The starting design is a nanobody against the protein component of ribonuclease P from Clostridia. Nothing here is measured in an assay: structures and binding effects alike are model predictions.

Target sequence: MKKGERLKNNNDFKKIYNKGKSYVHPLAVLYVLENSLGKNRVGFSVSKRLGNAVQRNRIKRILREVFRHKKDDLKIGYDFILIARPRIKNASYLQIDKAVLGLLNKAKLFEDKRGNS

Starting nanobody, numbered sequentially along the chain: QVQLVESGGGLVQAGDSLRLSCAASGRTEGVYAEGWFRQALGKEREFVAVIKSRRGRTYYTDSVKGRFTISRDNAKNTVYLQMNSLKPEDTAVYYCARFVESDDSDQSYYDYDYYWGQGTQVTVSS

The predicted pose of the binder on its target:
Amino acid sequence: MKKGERLKNNNDFKKIYNKGKSYVHPLAVLYVLENSLGKNRVGFSVSKRLGNAVQRNRIKRILREVFRHKKDDLKIGYDFILIARPRIKNASYLQIDKAVLGLLNKAKLFEDKRGNS
Amino acid sequence: QVQLVESGGGLVQAGDSLRLSCAASGRTEGVYAEGWFRQALGKEREFVAVIKSRRGRTYYTDSVKGRFTISRDNAKNTVYLQMNSLKPEDTAVYYCARFVESDDSDQSYYDYDYYWGQGTQVTVSS
């Protein structure tokens, strides 16, 4: 068994930032780029200026968990980057959840109800 | 442990149809999706089709849309790929795969692990 590719490579991030579409919310930015992998890949970016390691890890965990709860309703074939913005430091789980939901809706990444091919 | 066994490959003429089967044994819980990939000689493995475990939503690479259909028989724990209107460009080893949520501890990413079959050759002559 081989683990799937991850958004750890600098070239993968660079490609998404350069060619992807962005969607902005006061708490976070979403970048999206179509891939050819038959799956979604997601990265969570939290800058050092947002706090110490404990504070940054809390933000990462919340973003990851909020995304994980929506994953089964999302379209397949996209690379995502969620970038925390400074206001996220004081946001609750529910506020972050609403922000991510709004960004995914703006990007039209939820599966259409009529949706089998 | 999960074992995946592909069957149904062969040599056919352009325009023909084939149906690939992928019989799975072992645990079916925690599987996010099942799919087909292919690898032509000298090329990287590429995505062909996937079916999600919940609700059965399907996705296809552009070059096979309208020609290939993925389906699943849960009673037989088997995934199929119906391949119609085959072209020489479809010649490849076809692999089935299962996507399982990764147990990786790295909080900066979210991804899936693949479990692969051994492959079945499909050859389409002109």

The binder's CDR3 runs along a target strand, where Ser108 and Tyr110 pair backbone to backbone with target Phe44 and Val42. Tyr110 also lies against the target helix bearing Arg64, Phe67, Arg68 and Lys71, while nearby binder aspartates form salt bridges with target Arg6, Lys8 and Lys39. CDR2 covers a second patch around target Asp72, Ile76 and Glu111.

## Round 1

Probably, p.Glu34Met/p.Tyr110Phe leaves the binder holding the target more tightly, and both substitutions carry forward. In CDR3, Phe110 keeps tyrosine's backbone pairing with target Val42 and its contacts with Phe44 and the helix, so the hydroxyl seems dispensable. CDR1 position 34 has no steady target contact before or after. The contacts do not explain the gain.

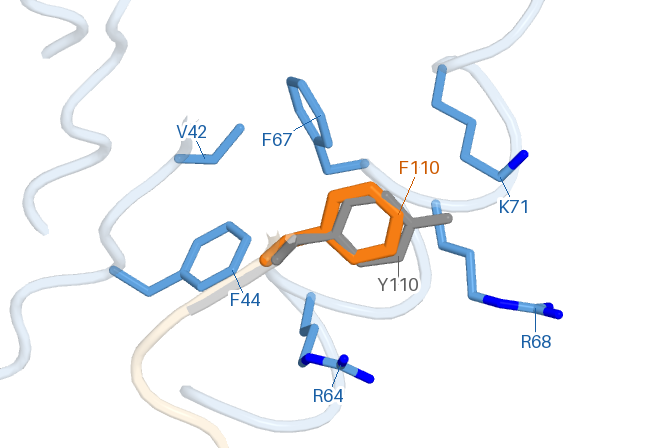
Position 110 in p.Tyr110Phe beside target Val42, Phe44 and Phe67, with the old side chain gray, the new one orange and target residues blue. In every panel, a dashed line is a polar contact in that particular model; the discussion ignores those that don't recur across predictions.

## Round 2

The pair p.Arg55Asp/p.Tyr109Leu is predicted to be highly unfavorable for binding. The variant cannot be placed reliably, so only the old contacts offer clues. CDR2 Arg55 forms a salt bridge with target Asp73, which aspartate could repel. CDR3 Tyr109 rests against target Leu7, Lys8 and Phe13, which leucine may cover poorly.

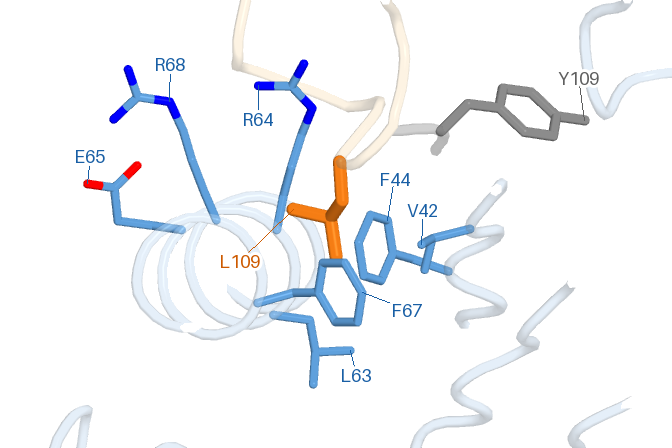
The p.Tyr109Leu variant laid onto the earlier pose, near target Val42, Phe44 and Arg64.

## Round 3

Scoring p.Ser108Asn/p.Tyr109Glu suggests much poorer binding, again without a dependable placement. Binder Ser108 pairs with the target strand and hydrogen-bonds to Lys60, a fit that asparagine may disturb. Glu109 would bring a charge to the greasy target Leu7 and Phe13. Either could be responsible.

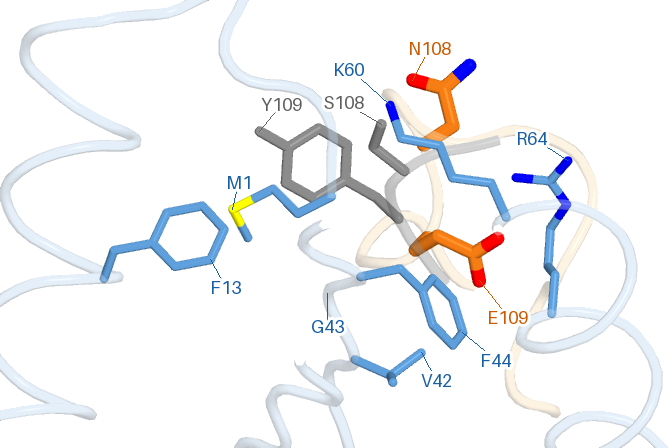
The p.Ser108Asn/p.Tyr109Glu pair with target Phe13, Phe44 and Lys60.

## Round 4

As for p.Asp104Gly/p.Phe110Leu, the binder ends up binding far worse in the prediction. Leu110 preserves the backbone pairing but loses target Arg64 and Lys71, suggesting that it underfills the space the ring occupies. CDR3 position 104 trades a glancing contact with target Arg6 for one with Arg64, and gives up a negative charge near a basic surface.

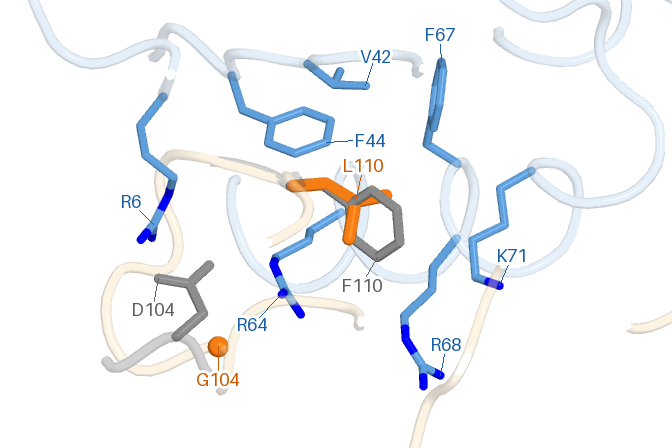
The p.Asp104Gly/p.Phe110Leu pair with target Arg6, Val42, Arg64 and Lys71.

## Round 5

On the matter of p.Ser108Phe/p.Tyr114Ile, predicted binding suffers badly. No trustworthy arrangement emerges. Phe108 may be too bulky for serine's place on the target strand. Isoleucine cannot supply the side-chain hydrogen bond that CDR3 Tyr114 makes to the backbone of target Leu37 while leaning on Lys39.

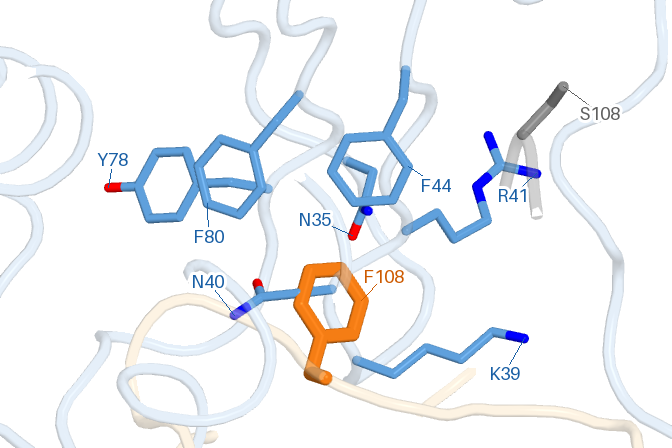
The p.Ser108Phe variant laid onto the earlier pose, near target Asn40, Arg41 and Phe44.

## Round 6

Probably, p.Arg54Asn/p.Tyr114Asp leaves the binder attached much less tightly. CDR2 Asn54 stays against target Asp72 and adds a hydrogen bond to it. Asp114 gains a salt bridge with target Lys39, but loses the bond to Leu37 and sits near the like-charged Glu5. The new polar contacts apparently do not make up for the tyrosine.

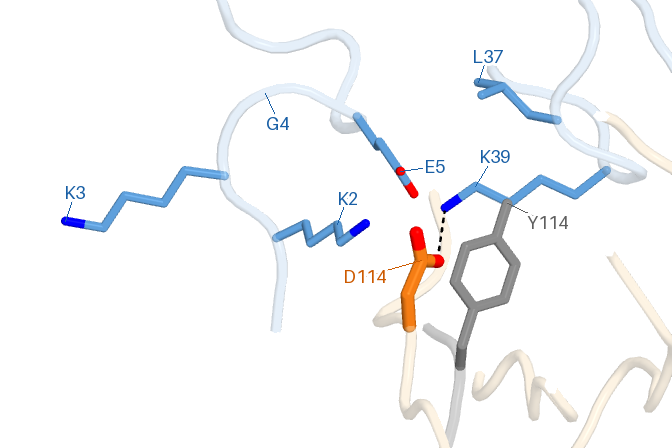
The p.Tyr114Asp substitution among target Glu5, Leu37 and Lys39.

## Round 7

The pair p.Arg57Leu/p.Tyr114Asp is expected to be strongly unfavorable for binding. Its position on the target is unresolved. CDR2 Arg57 lies along target Glu111, Gly115 and Asn116 and hydrogen-bonds to the Asp112 backbone, which a leucine side chain cannot do. Asp114 recurs with a different partner, strengthening the suspicion against it.

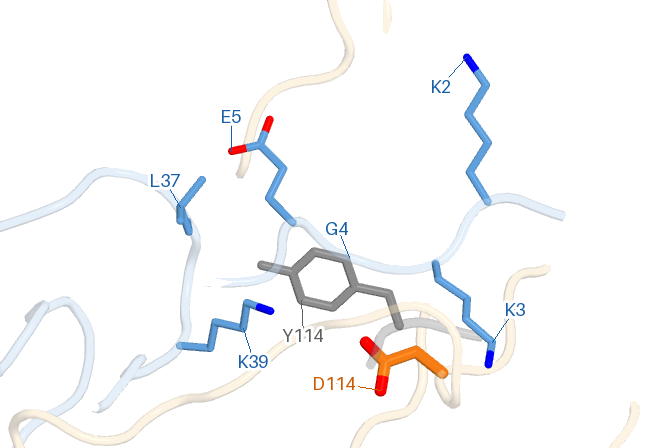
The p.Tyr114Asp variant laid onto the earlier pose, near target Glu5, Leu37 and Lys39.

## Round 8

Scoring p.Arg54Tyr/p.Phe99Leu suggests better binding, and this becomes the best design so far. Tyr54 takes over arginine's contact with target Asp72, and CDR3 Leu99 takes over phenylalanine's with Lys39. Elsewhere, binder Arg55 loses its salt bridge to target Asp73, and Phe110 its contact with Arg64. Shedding a positive charge might suit this basic target, but the contacts leave the gain unexplained.

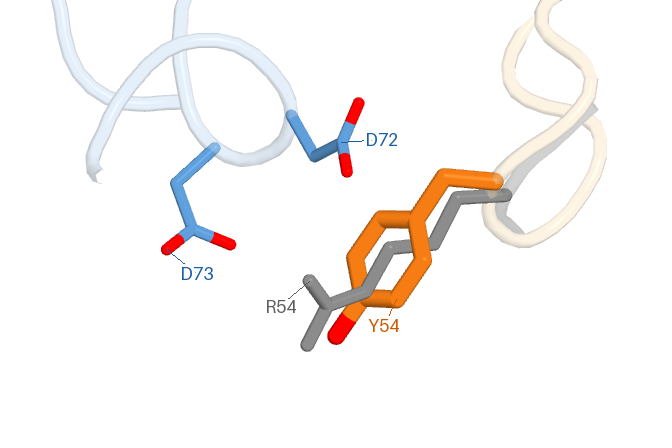
The p.Arg54Tyr substitution beside target Asp72 and Asp73.

## Round 9

As for p.Tyr59Val/p.Phe110Trp, the binder is predicted to end up binding worse. In CDR2, Val59 still reaches target Ile76 but loses Lys75 and the hydrogen bond to Glu111. Trp110 keeps the backbone pairing while exchanging target Phe44 for Arg64. Binder Tyr32 and Val50 also leave target Ile76, so that hydrophobic patch seems less well covered.

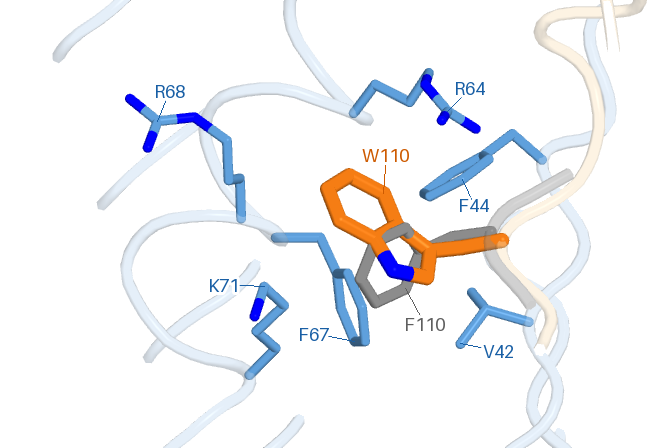
The p.Phe110Trp substitution with target Val42, Phe44, Arg64 and Phe67.

## Round 10

On the matter of p.Gln107Gly/p.Tyr114Leu, modelled binding suffers greatly. CDR3 Gln107 rests on target Arg61, whereas glycine only grazes Phe44, Lys60 and Arg64 and may loosen the loop. Leu114 retains target Lys39 but loses Glu5 and the bond to Leu37. Hydrophobic bulk alone appears a poor stand-in for this tyrosine.

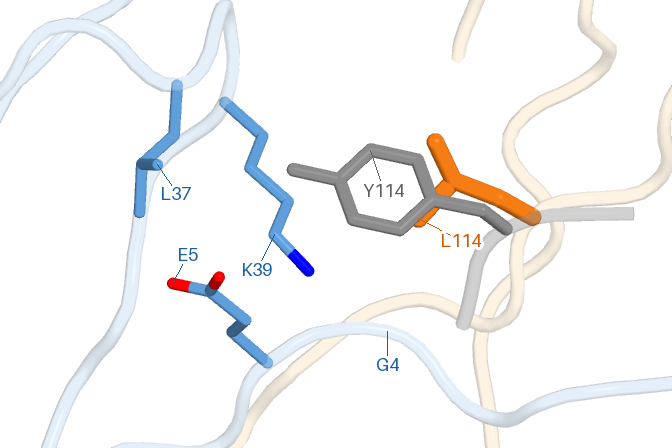
The p.Tyr114Leu substitution among target Gly4, Glu5, Leu37 and Lys39.

## Round 11

Probably, p.Gln107Ser/p.Tyr109Phe leaves the binder holding the target about as tightly, and the pair is not adopted. Ser107 keeps target Arg61 and adds Lys60. Phe109 loses target Lys8 but retains Leu7, Phe13 and its backbone bond to Arg64. Set beside the leucine and glutamate variants, this suggests that the ring matters more than the hydroxyl.

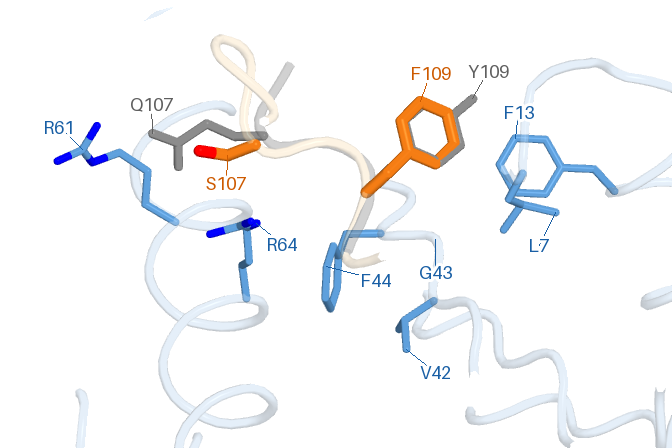
The p.Gln107Ser/p.Tyr109Phe pair with target Leu7, Phe13, Arg61 and Arg64.

## Round 12

The pair p.Tyr59Trp/p.Asp111Ser is computed to be unfavorable for binding. Trp59 loses target Glu111, instead reaching Ser117 and hydrogen-bonding to the Ile76 backbone. In CDR3, Ser111 bonds to the target Asn40 backbone but forfeits aspartate's salt bridge with Lys39 and bond to the Leu7 backbone. A neutral side chain plausibly suits this basic spot less well.

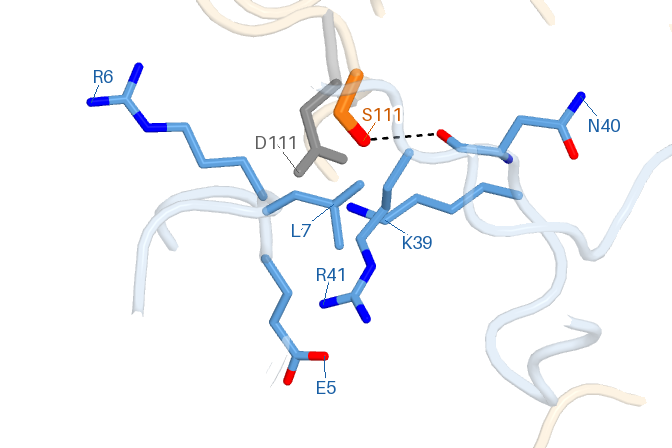
The p.Asp111Ser substitution with target Leu7, Lys39, Asn40 and Arg41.

## Round 13

Scoring p.Ser108Trp/p.Tyr112His suggests poorer binding. Trp108 finds a new site around target Phe13, Ile16 and Arg41, abandoning serine's bonds to Phe44 and Lys60, and binder Tyr109 slips off target Leu7. CDR3 His112 keeps the backbone bond to target Lys39 but no longer lies against it. The added hydrophobic contact seems not to repay the disrupted strand pairing.

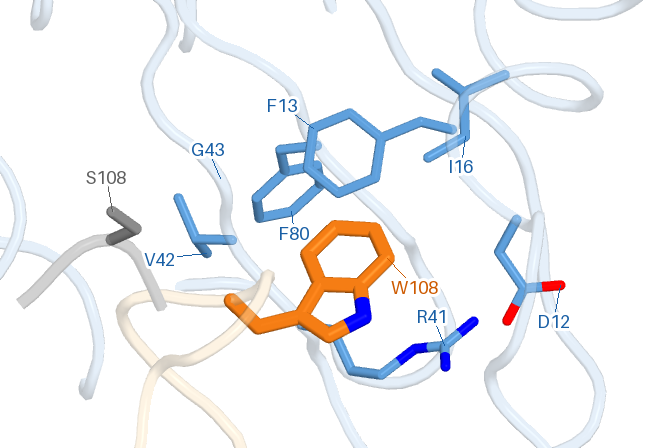
The p.Ser108Trp substitution near target Phe13, Ile16 and Arg41, with the old binder laid onto the new pose.

## Round 14

As for p.Ser105Gly/p.Gln107Pro, the binder ends up with better predicted binding, and both substitutions are kept. CDR3 position 105 stays without a steady contact, while Pro107 meets target Lys60 instead of Arg61. Binder Tyr32 gains a hydrogen bond to the target Lys71 backbone, and Phe110 regains Arg64. Glycine's freedom and proline's rigidity may together favor the turn leading into the paired strand.

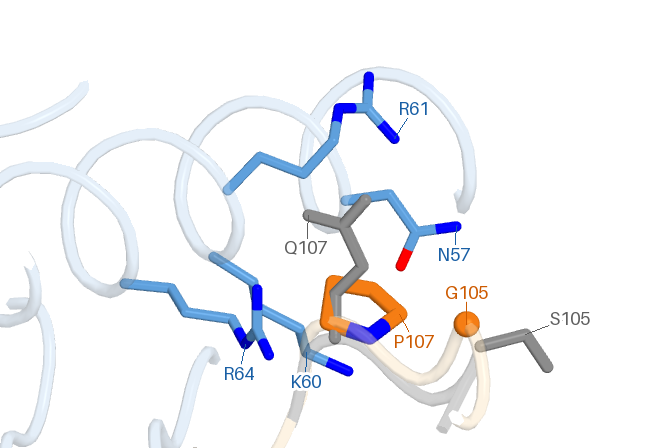
The p.Ser105Gly/p.Gln107Pro pair near target Asn57, Lys60, Arg61 and Arg64.

## Round 15

On the matter of p.Phe110Tyr/p.Asp111Glu, binding is predicted to suffer. Tyr110 makes the same contacts as phenylalanine. The longer Glu111 keeps the bond to target Leu7 but moves its salt bridge from Lys39 to Arg6, and binder Glu101 loses its bridge to target Arg68. Reach may matter alongside charge, though the restored hydroxyl could also contribute.

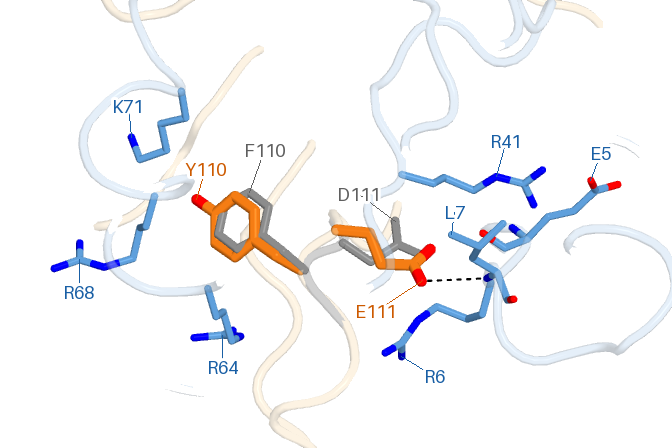
The p.Phe110Tyr/p.Asp111Glu pair with target Arg6, Leu7, Arg64 and Arg68.

## Round 16

Probably, p.Asp104Arg/p.Tyr112Arg leaves the binder holding the target far less tightly. Asp104 forms salt bridges with target Arg6 and Lys8, whereas Arg104 sets like charge against Arg6. Arg112 keeps its backbone bond to target Lys39 and gains a bridge to Asp72, but also approaches the positive Lys71. Repulsion is a likely cause.

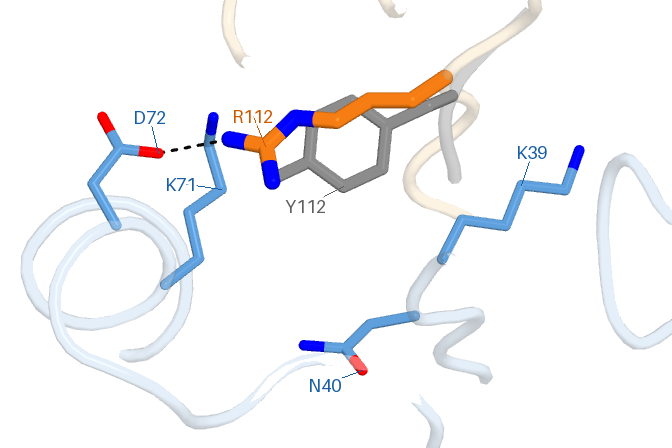
The p.Tyr112Arg substitution among target Lys39, Lys71 and Asp72.

## The resulting design

The best design overall comes from round 14 and carries p.Glu34Met/p.Arg54Tyr/p.Phe99Leu/p.Ser105Gly/p.Gln107Pro/p.Tyr110Phe. It is predicted to bind far better than the start, with a confidently modelled interface.

Final sequence: QVQLVESGGGLVQAGDSLRLSCAASGRTEGVYAMGWFRQALGKEREFVAVIKSYRGRTYYTDSVKGRFTISRDNAKNTVYLQMNSLKPEDTAVYYCARLVESDDGDPSYFDYDYYWGQGTQVTVSS

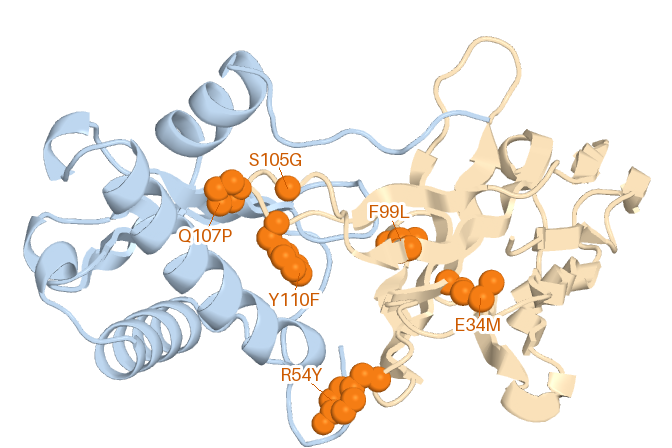
The whole final complex, with the target pale blue, the binder pale orange and side chains that differ from the start as orange spheres.

## What this target wants

Substitutions come in pairs throughout, so preferences at single positions are inferences. The predictions favor a CDR3 that pairs with the target strand at Val42 and Phe44, with a small serine at binder position 108, an aromatic ring at 109 against target Leu7 and Phe13, and phenylalanine at 110 between strand and helix. Gly105 and Pro107 together suit the approach to that strand.

Around this core, they favor acidic binder residues: Glu101 facing target Arg64 and Arg68, Asp104 facing Arg6 and Lys8, and Asp111 facing Lys39. Binder Tyr112 and Tyr114 are best kept against target Lys39, with Tyr114 also bonding to the Leu37 backbone. In CDR2, the favored design retains Lys52, Arg57 and Tyr59 around target Glu111, with Tyr54 beside Asp72.

The predictions argue against enlarging binder position 108, removing the rings at 109, 110 or 114, and adding positive charge to CDR3. A new salt bridge or hydrophobic contact is not enough in these models when it displaces the hydrogen bonds that hold the loop in place.